Shaping a minibinder against a RusA family endonuclease

The site on this RusA family endonuclease mixes two kinds of chemistry. A target helix displays leucines and a tryptophan among charged side chains, and beside it lies a strand with polar backbone groups. A binder has to cover the nonpolar surface while compensating any polar group that it takes away from water.

The target sequence is: MKVFLVIDGEPVGKERPRMNSITKRIYTPNKTRDYEELIKWLYQSKVKYRFTGYIKMTLRCYYSIAKSNSKKIKEQKRNNVLRPNKKPDIDNVVKIIADSLNEIAYKDDTQIVEVVASKYYSDKPRVEVILEDVI

The starting design is a minibinder of 71 residues: QNYKIEFKLEDGKIKFKVEMSKDVDKDALKQKAFLELLAFARAHGIDKSDLRPEAAELLARIERELERLQQ

In silico complex, binder last:
């Protein structure tokens, strides 16, 4: 079985938990928490399949092209001659997607036995997520 | 951006209006609307666990409006 999702917007990565300096409570920033909720909602609203076996995850992460870039730089980014060398790090993007889908797409992300993740630029920033059964 | 979504709180219930052009990217609109709902609820102290019915209603409203515009 193969599942394809598109998460619209600039890639977001898993962040370390923060501590409120006044209350000493541990928390996750709102941007990260909202992105996690979006991922869960997208899967639940569009996909009925749940993976019970081994999983391959493929991510294509599309970062925005700055308006201030020269025409030459924008072209190089659109053609992926230039690749994103900026935050979020690709491993943190994998982490937020994989963690968000626990108990939703699969029981536990330990079922993911293969990961392929790539950074690209695009005029339409997004994360493309592919989940596939591994035989 | 070819849409407008307005949220308000009436009698403890979240109400919204949706306006869009027929050229809107449906998937992008739904995702952005969901994030805006979360932000609105947070600003008004509404717990995210209470929002599944509101999220479903918002999605259904977007679908109905798109169907209306394409007829």
């Amino acid at each position: 079985m193969k599942v394809f999702l598109v998460i619209d917007g600039e890639p977001v990565g898993k962040e370390r938990p923060r501590m409120n300096s006044i209350t000493k409570r541990i928390y996750t920033p709102n941007k990260t928490r909202d992105y996690e909720e979006l991922i869960k909602w997208l899967y639940q609203s569009k996909v009925k399949y749940r993976f019970t076996g081994y999983i391959k995850m493929t991510l294509r992460c599309y970062y925005s092209i700055a308006k201030s870039n020269s025409k030459k730089i924008k072209e190089q980014k659109r053609n992926n001659v230039l690749r994103p060398n900026k935050k979020p790090d690709i491993d943190n993007v994998v982490k937020i997607i994989a963690d968000s889908l626990n108990e939703i797409a699969y029981k536990d992300d330990t079922q993911i036995v293969e990961v392929v993740a790539s950074k690209y630029y695009s005029d339409k920033p997004r994360v493309e997520v592919i989940l596939e059964d591994v035989i | 951006q070819n849409y407008k979504i307005e949220f308000k709180l009436e009698d403890g219930k979240i109400k919204f209006k949706v306006e869009m052009s027929k050229d809107v990217d449906k998937d992008a609109l739904k995702q952005k609307a969901f994030l805006e709902l979360l932000a609105f609820a947070r600003a008004h102290g509404i717990d995210k666990s209470d929002l599944r019915p509101e999220a479903a209603e918002l999605l259904a409203r977007i679908e109905r409006e798109l169907e209306r515009l394409q007829q």

All structures and binding effects described here are computed estimates, and it would take experiments to confirm them. Each mutant is made from the running best and compared with it.

1. The first mutant changes R to N at position 42, and predicted binding diminishes. In the starting design, R42 on the binder's first helix rests against target N30 and forms a salt bridge with target D34, although it also lies near the like charge of target R33. The shorter, neutral asparagine keeps no lasting contact. Binder K48 pairs with target D34 instead, which apparently does not make up the loss. The starting design remains the running best.

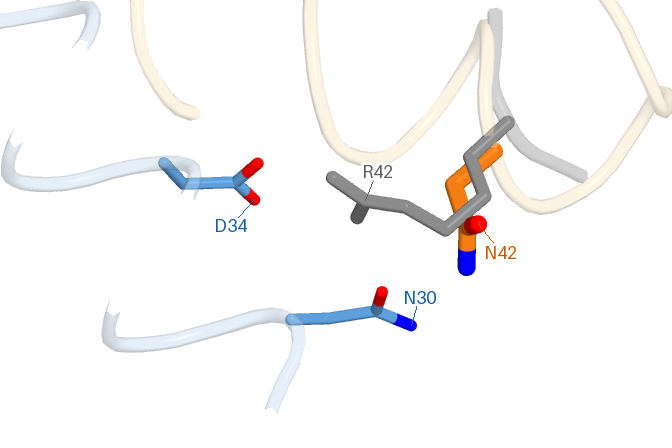
R to N at binder position 42 is shown with target N30 and D34, with the old side chain gray, the new one orange and the target's residues blue. In every panel, a dashed line is a polar contact in that particular model; some don't hold up in repeat predictions, and the text doesn't count them.

2. Changing D to Y at position 27 and R to A at position 42 gives a large loss in predicted affinity. Both original residues sit on the first helix and form salt bridges, D27 with target K46 and R42 with target D34. Neither replacement is charged, and the mutant cannot be placed reliably on the target. Losing both pairings is a plausible cause, though their shares cannot be separated. Both changes are dropped.

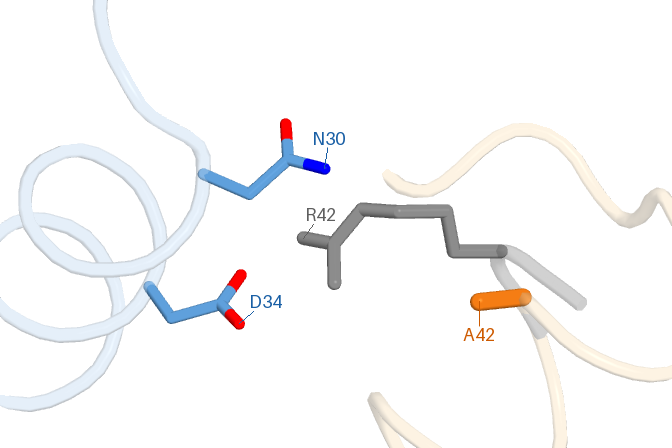
R to A at binder position 42 is shown with target N30 and D34.

3. For F to M at position 34 with L to A at position 35, the call is that predicted binding is sharply down. From the first helix, F34 lies against target E37, L38 and W41, while L35 meets target D34 and L38. Methionine replaces a flat ring with a flexible chain, and alanine removes most of the leucine. No dependable bound structure emerges, probably because the nonpolar center of the interface is thinned. The running best stands.

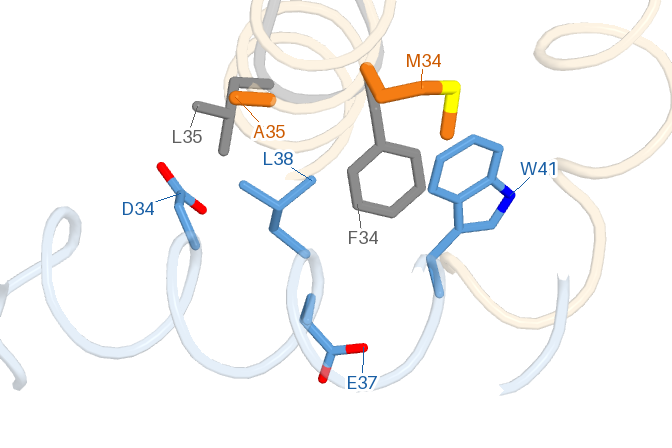
F to M at binder position 34 and L to A at position 35 are shown with target D34, E37, L38 and W41.

4. The computed effect of F to A at position 34 with L to F at position 35 is strongly unfavorable. This pair removes the ring that meets target W41 and puts one where leucine meets target D34 and L38. Neighboring helix residues point about 100 degrees apart, so the new ring is unlikely to fill the vacated space. The bound arrangement is too uncertain to check this, and the pair is discarded.

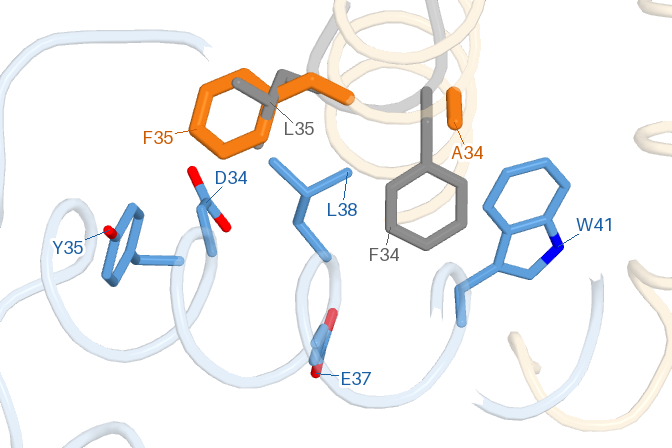
F to A at binder position 34 and L to F at position 35 are shown with target D34, Y35, E37, L38 and W41.

5. The mutant with F to L at position 34 and L to F at position 59 is predicted to be a much weaker binder than the running best. Binder F34 and L59, the latter on the second helix, both touch target W41. Swapping them preserves the composition but yields no trustworthy complex, which suggests that shape and placement matter beyond nonpolar character. Neither change is kept.

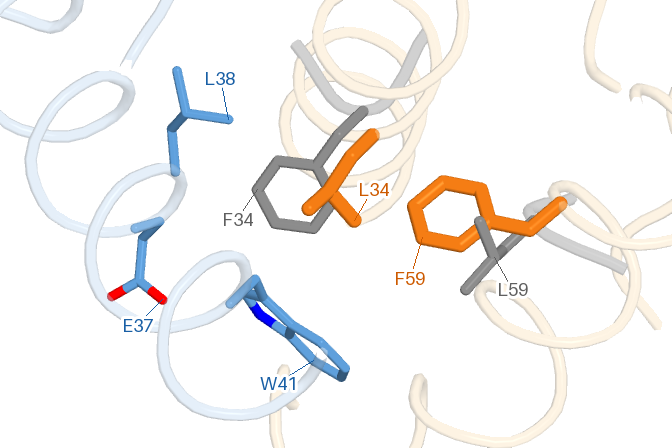
F to L at binder position 34 and L to F at position 59 are shown with target E37, L38 and W41.

6. If the binder is changed from K to A at position 30, it is expected to bind more strongly. This first-helix position only grazes target W41 with either side chain, but binder A55 now settles against that tryptophan. Alanine favors helices, and removing a long charged chain may also let the second helix approach more closely. This mutant becomes the running best.

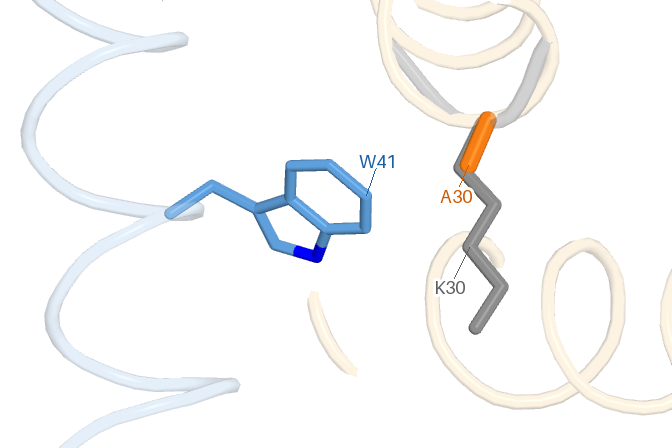
K to A at binder position 30 is shown with target W41.

7. The next mutant changes A to K at position 28, and predicted binding is about preserved. In the running best, this first-helix alanine just brushes target D8. Lysine makes fuller contact, but no salt bridge appears. The added contact may be offset by the cost of restraining a flexible side chain, and the running best keeps A28.

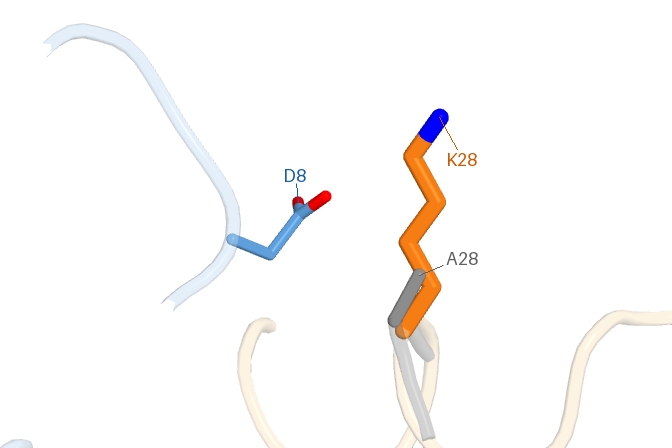
A to K at binder position 28 is shown with target D8.

8. Changing Q to V at position 31 brings a loss in predicted affinity. From the first helix, Q31 hydrogen bonds to the backbone of target V6 and D8 and nestles among target I7, D8, L38 and L42, thereby joining the strand and helix portions of the site. Valine still touches target D8 and L38 but has no amide to bond with the strand, a likely reason for the loss. Binder L35 also loses contact with target L38, and binder D25 nears the like charge of target D8. Although binder L59 gains contact with target W41, the change is dropped.

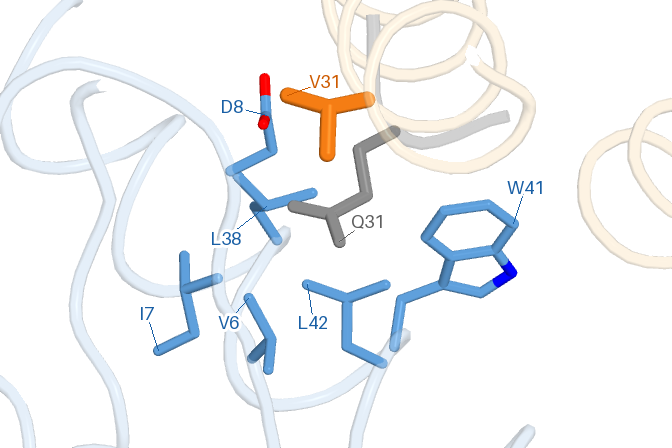
Q to V at binder position 31 is shown with target V6, I7, D8, L38, W41 and L42.

9. For E to S at position 6 with Q to F at position 31, predicted binding is far down. Binder E6 lies on the first strand and has no regular contact with the target, so suspicion falls on position 31, where a bulky ring cannot supply glutamine's hydrogen bonds. With two changes and no reliable complex, that remains an inference. The running best is unchanged.

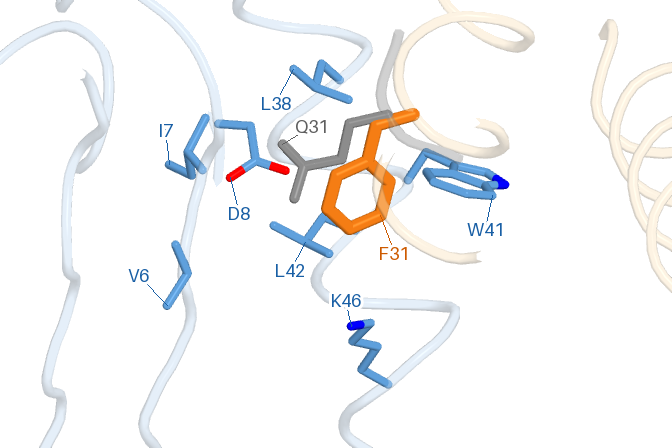
Q to F at binder position 31 is shown with target V6, I7, D8, L38, W41, L42 and K46.

10. The modelled effect of Q to S at position 31 is unfavorable. Serine can form hydrogen bonds, but it appears too short to reach the target strand and retains only the contact with target L38. Elsewhere, binder D25 pairs with target K124 and binder L59 meets target W41, without making up the difference. Polarity alone seems insufficient here, and Q31 stays.

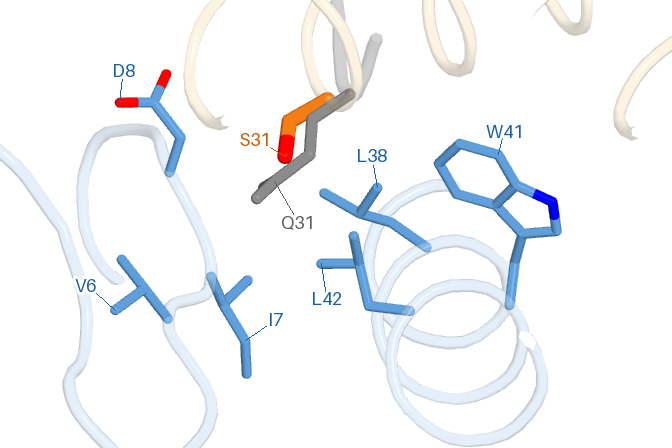
Q to S at binder position 31 is shown with target V6, I7, D8, L38, W41 and L42.

11. The mutant with L to I at position 58 is predicted to be a stronger binder than the running best. Leucine at this second-helix position has no persistent target contact, whereas isoleucine lies against target W41. The two are isomers, so branching nearer the backbone probably offers a better fit to the ring. Binder A55 gives up its packing against W41, while salt bridges form from binder D25 to target K124 and from binder K48 to target E37, and these may contribute. I58 joins A30 in the running best.

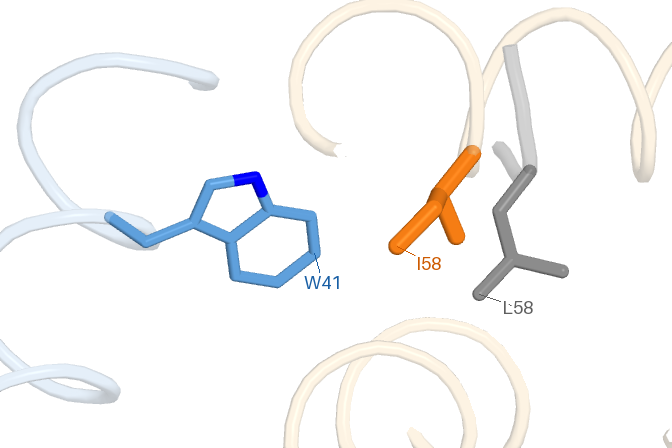
L to I at binder position 58 is shown with target W41.

12. If the binder takes R to L at position 42 and R to N at position 52, it is expected to bind much less strongly. R52, on the second helix, hydrogen bonds to target Q44 in the starting design but has no stable partner in the running best. The more evident loss is the salt bridge from R42 to target D34, which leucine cannot form. The mutant finds no convincing placement, and neither change is carried forward.

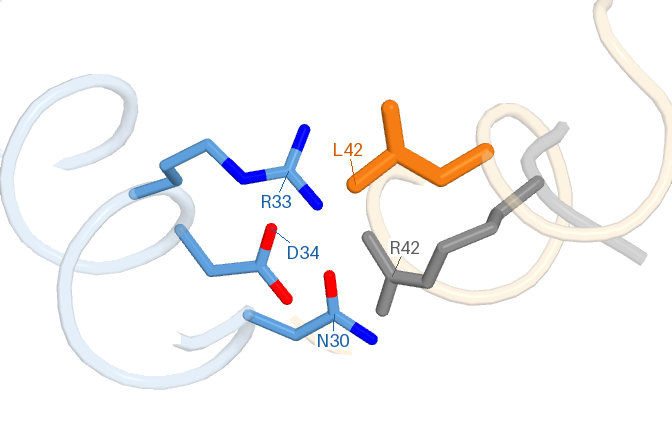
R to L at binder position 42 is shown with target N30, R33 and D34, with the mutant overlaid on the earlier design's pose.

13. This mutant changes L to E at position 38, and predicted binding is greatly diminished. The binder's L38, on the first helix, lies against target D34 and E37. Leucine can cover the carbon portions of these acidic side chains without an electrostatic penalty, whereas glutamate would bring another negative charge between them. Repulsion is the likely explanation, though no reliable complex is available to show it. Leucine stays.

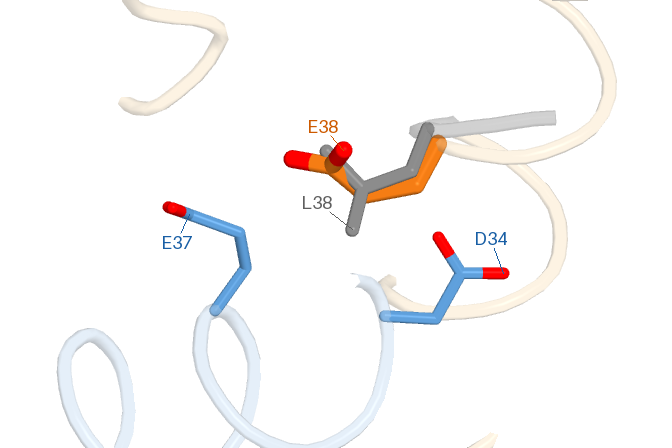
L to E at binder position 38 is shown with target D34 and E37.

14. Changing D to A at position 25 and A to S at position 55 leads to a large loss in predicted affinity. D25, in a binder loop, forms a salt bridge with target K124, and A55 on the second helix now makes a backbone hydrogen bond to target W41. The first change removes a charge partner, and the second adds a hydroxyl near the ring. Either could matter, and the binding geometry is left unresolved. Both are set aside.

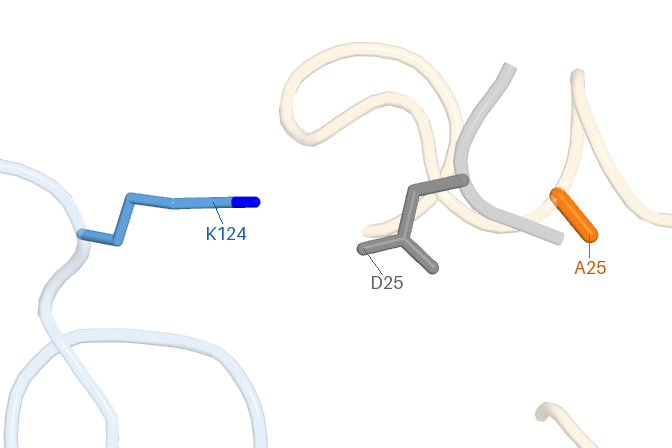
D to A at binder position 25 is shown with target K124, with the mutant overlaid on the earlier design's pose.

15. For I to V at position 14 with E to Q at position 36, the call is that predicted binding is up. Position 14 is on the binder's second strand and position 36 on its first helix, and neither holds a target contact before or after. The salt bridge from binder K48 to target E37 even disappears. The contacts do not explain this gain, and neither change can be credited alone. Both enter the running best.

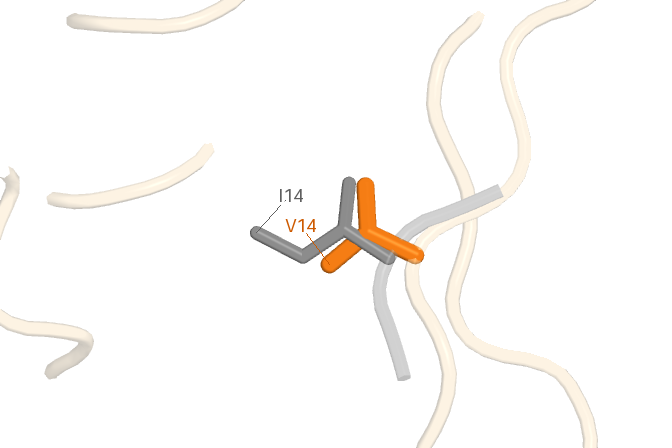
I to V at binder position 14 is shown, with no target residue near enough to draw.

16. The computed effect of Q to N at position 31 is strongly unfavorable. Asparagine keeps the amide but is shorter by a methylene group. It still bonds to the backbone of target D8 and touches target L38, yet loses the bond to target V6 and the packing against target I7, D8 and L42. Binder K32 also loses a salt bridge with target D8, binder D25 nears that same acid, and binder L35 parts from target L38. New contacts from binder A30 and L59 to target W41 do not compensate. Reach appears to matter along with the amide, so Q31 is retained.

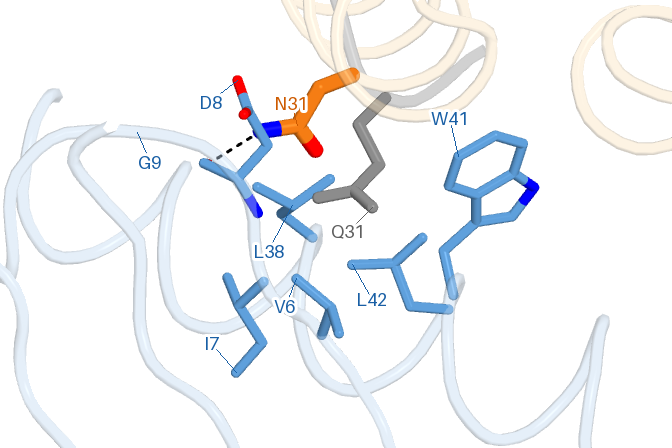
Q to N at binder position 31 is shown with target V6, I7, D8, G9, L38, W41 and L42.

17. The mutant with L to E at position 38, now made alongside V14 and Q36, is predicted to be a far weaker binder than the running best. Leucine again starts out against target D34 and E37, and glutamate again leaves no credible bound structure. The removal of a nearby negative charge at binder position 36 evidently does not make one acceptable here. The change is discarded.

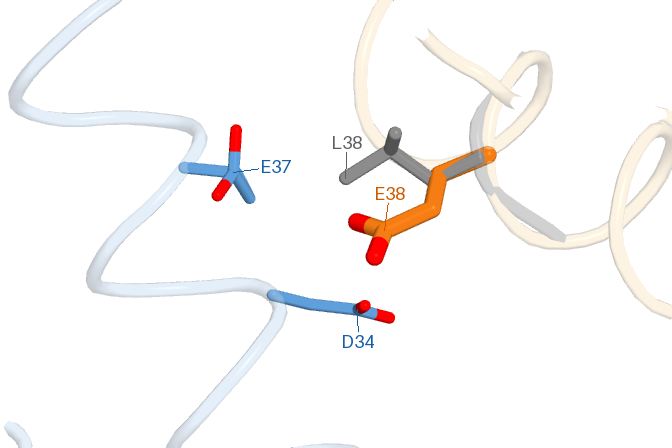
L to E at binder position 38 is shown with target D34 and E37, with the mutant overlaid on the earlier design's pose.

18. If the binder is changed from A to W at position 55, it is expected to bind less strongly. The new tryptophan lies against target W41, and binder K48 regains its salt bridge with target E37, but the backbone hydrogen bond from position 55 to W41 is gone. The large ring may prevent the close approach that alanine allows. The running best keeps A55.

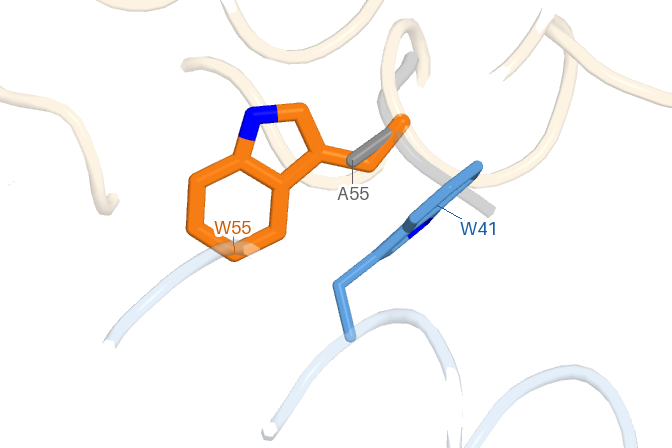
A to W at binder position 55 is shown with target W41.

19. Changing A to E at position 30 and I to L at position 58 produces a large loss in predicted affinity. Binder E30 forms a salt bridge with target K46, binder K48 pairs with target E37, and binder L59 touches target W41. However, W41 loses both its packing with position 58 and its hydrogen bond with the A55 backbone. The added charge pairs seem to be worth less than that fit, though the blame cannot be divided between the changes. Neither is kept.

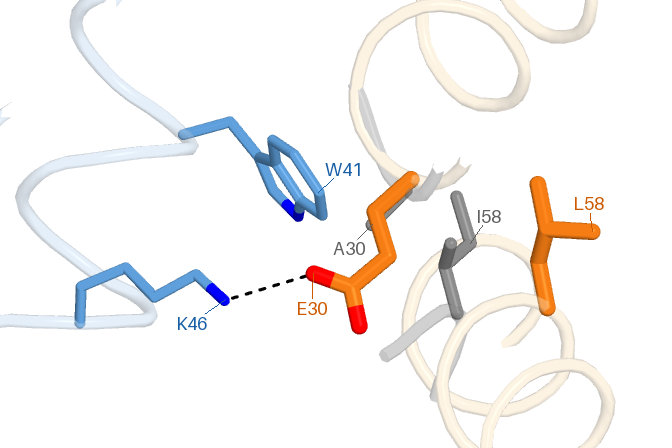
A to E at binder position 30 and I to L at position 58 are shown with target W41 and K46.

The best design overall is mutant 15, which carries I to V at position 14, K to A at position 30, E to Q at position 36 and L to I at position 58. It is predicted to bind far better than the starting design, and its interface is modelled with confidence.

Its sequence is: QNYKIEFKLEDGKVKFKVEMSKDVDKDALAQKAFLQLLAFARAHGIDKSDLRPEAAEILARIERELERLQQ

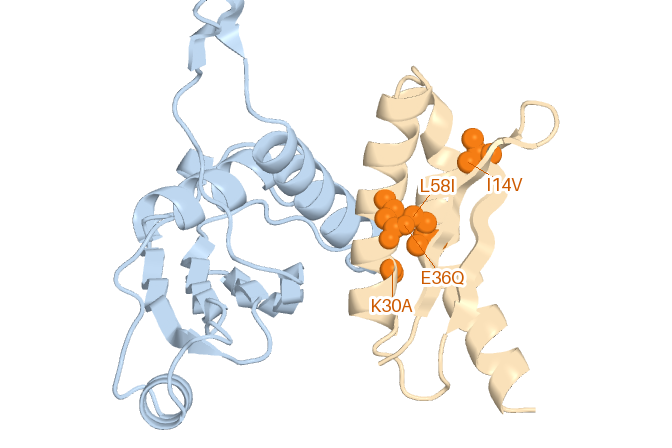
The final complex is shown with the target pale blue, the binder pale orange and the side chains that differ from the start as orange spheres.

Against this target, the predictions favor a binder helix with glutamine at position 31, whose amide reaches the backbone of target V6 and D8. Valine, serine and asparagine each fall short. Next to it, they favor a nonpolar face of binder F34, L35 and L38 over target D34, E37, L38 and W41, although the mutants at positions 34 and 35 all involve paired changes. Around target W41, the preference is for small alanines at binder positions 30 and 55 and a branched isoleucine at 58.

At the rim, the favored design matches charges: binder D25 with target K124, D27 with target K46, K32 with target D8 and R42 with target D34. Binder V14 and Q36 are favored together, for reasons that remain unclear. The predictions argue against an acid at binder position 38, a shorter side chain at 31, a bulky ring at 55, and giving up the ring at 34 or the arginine at 42.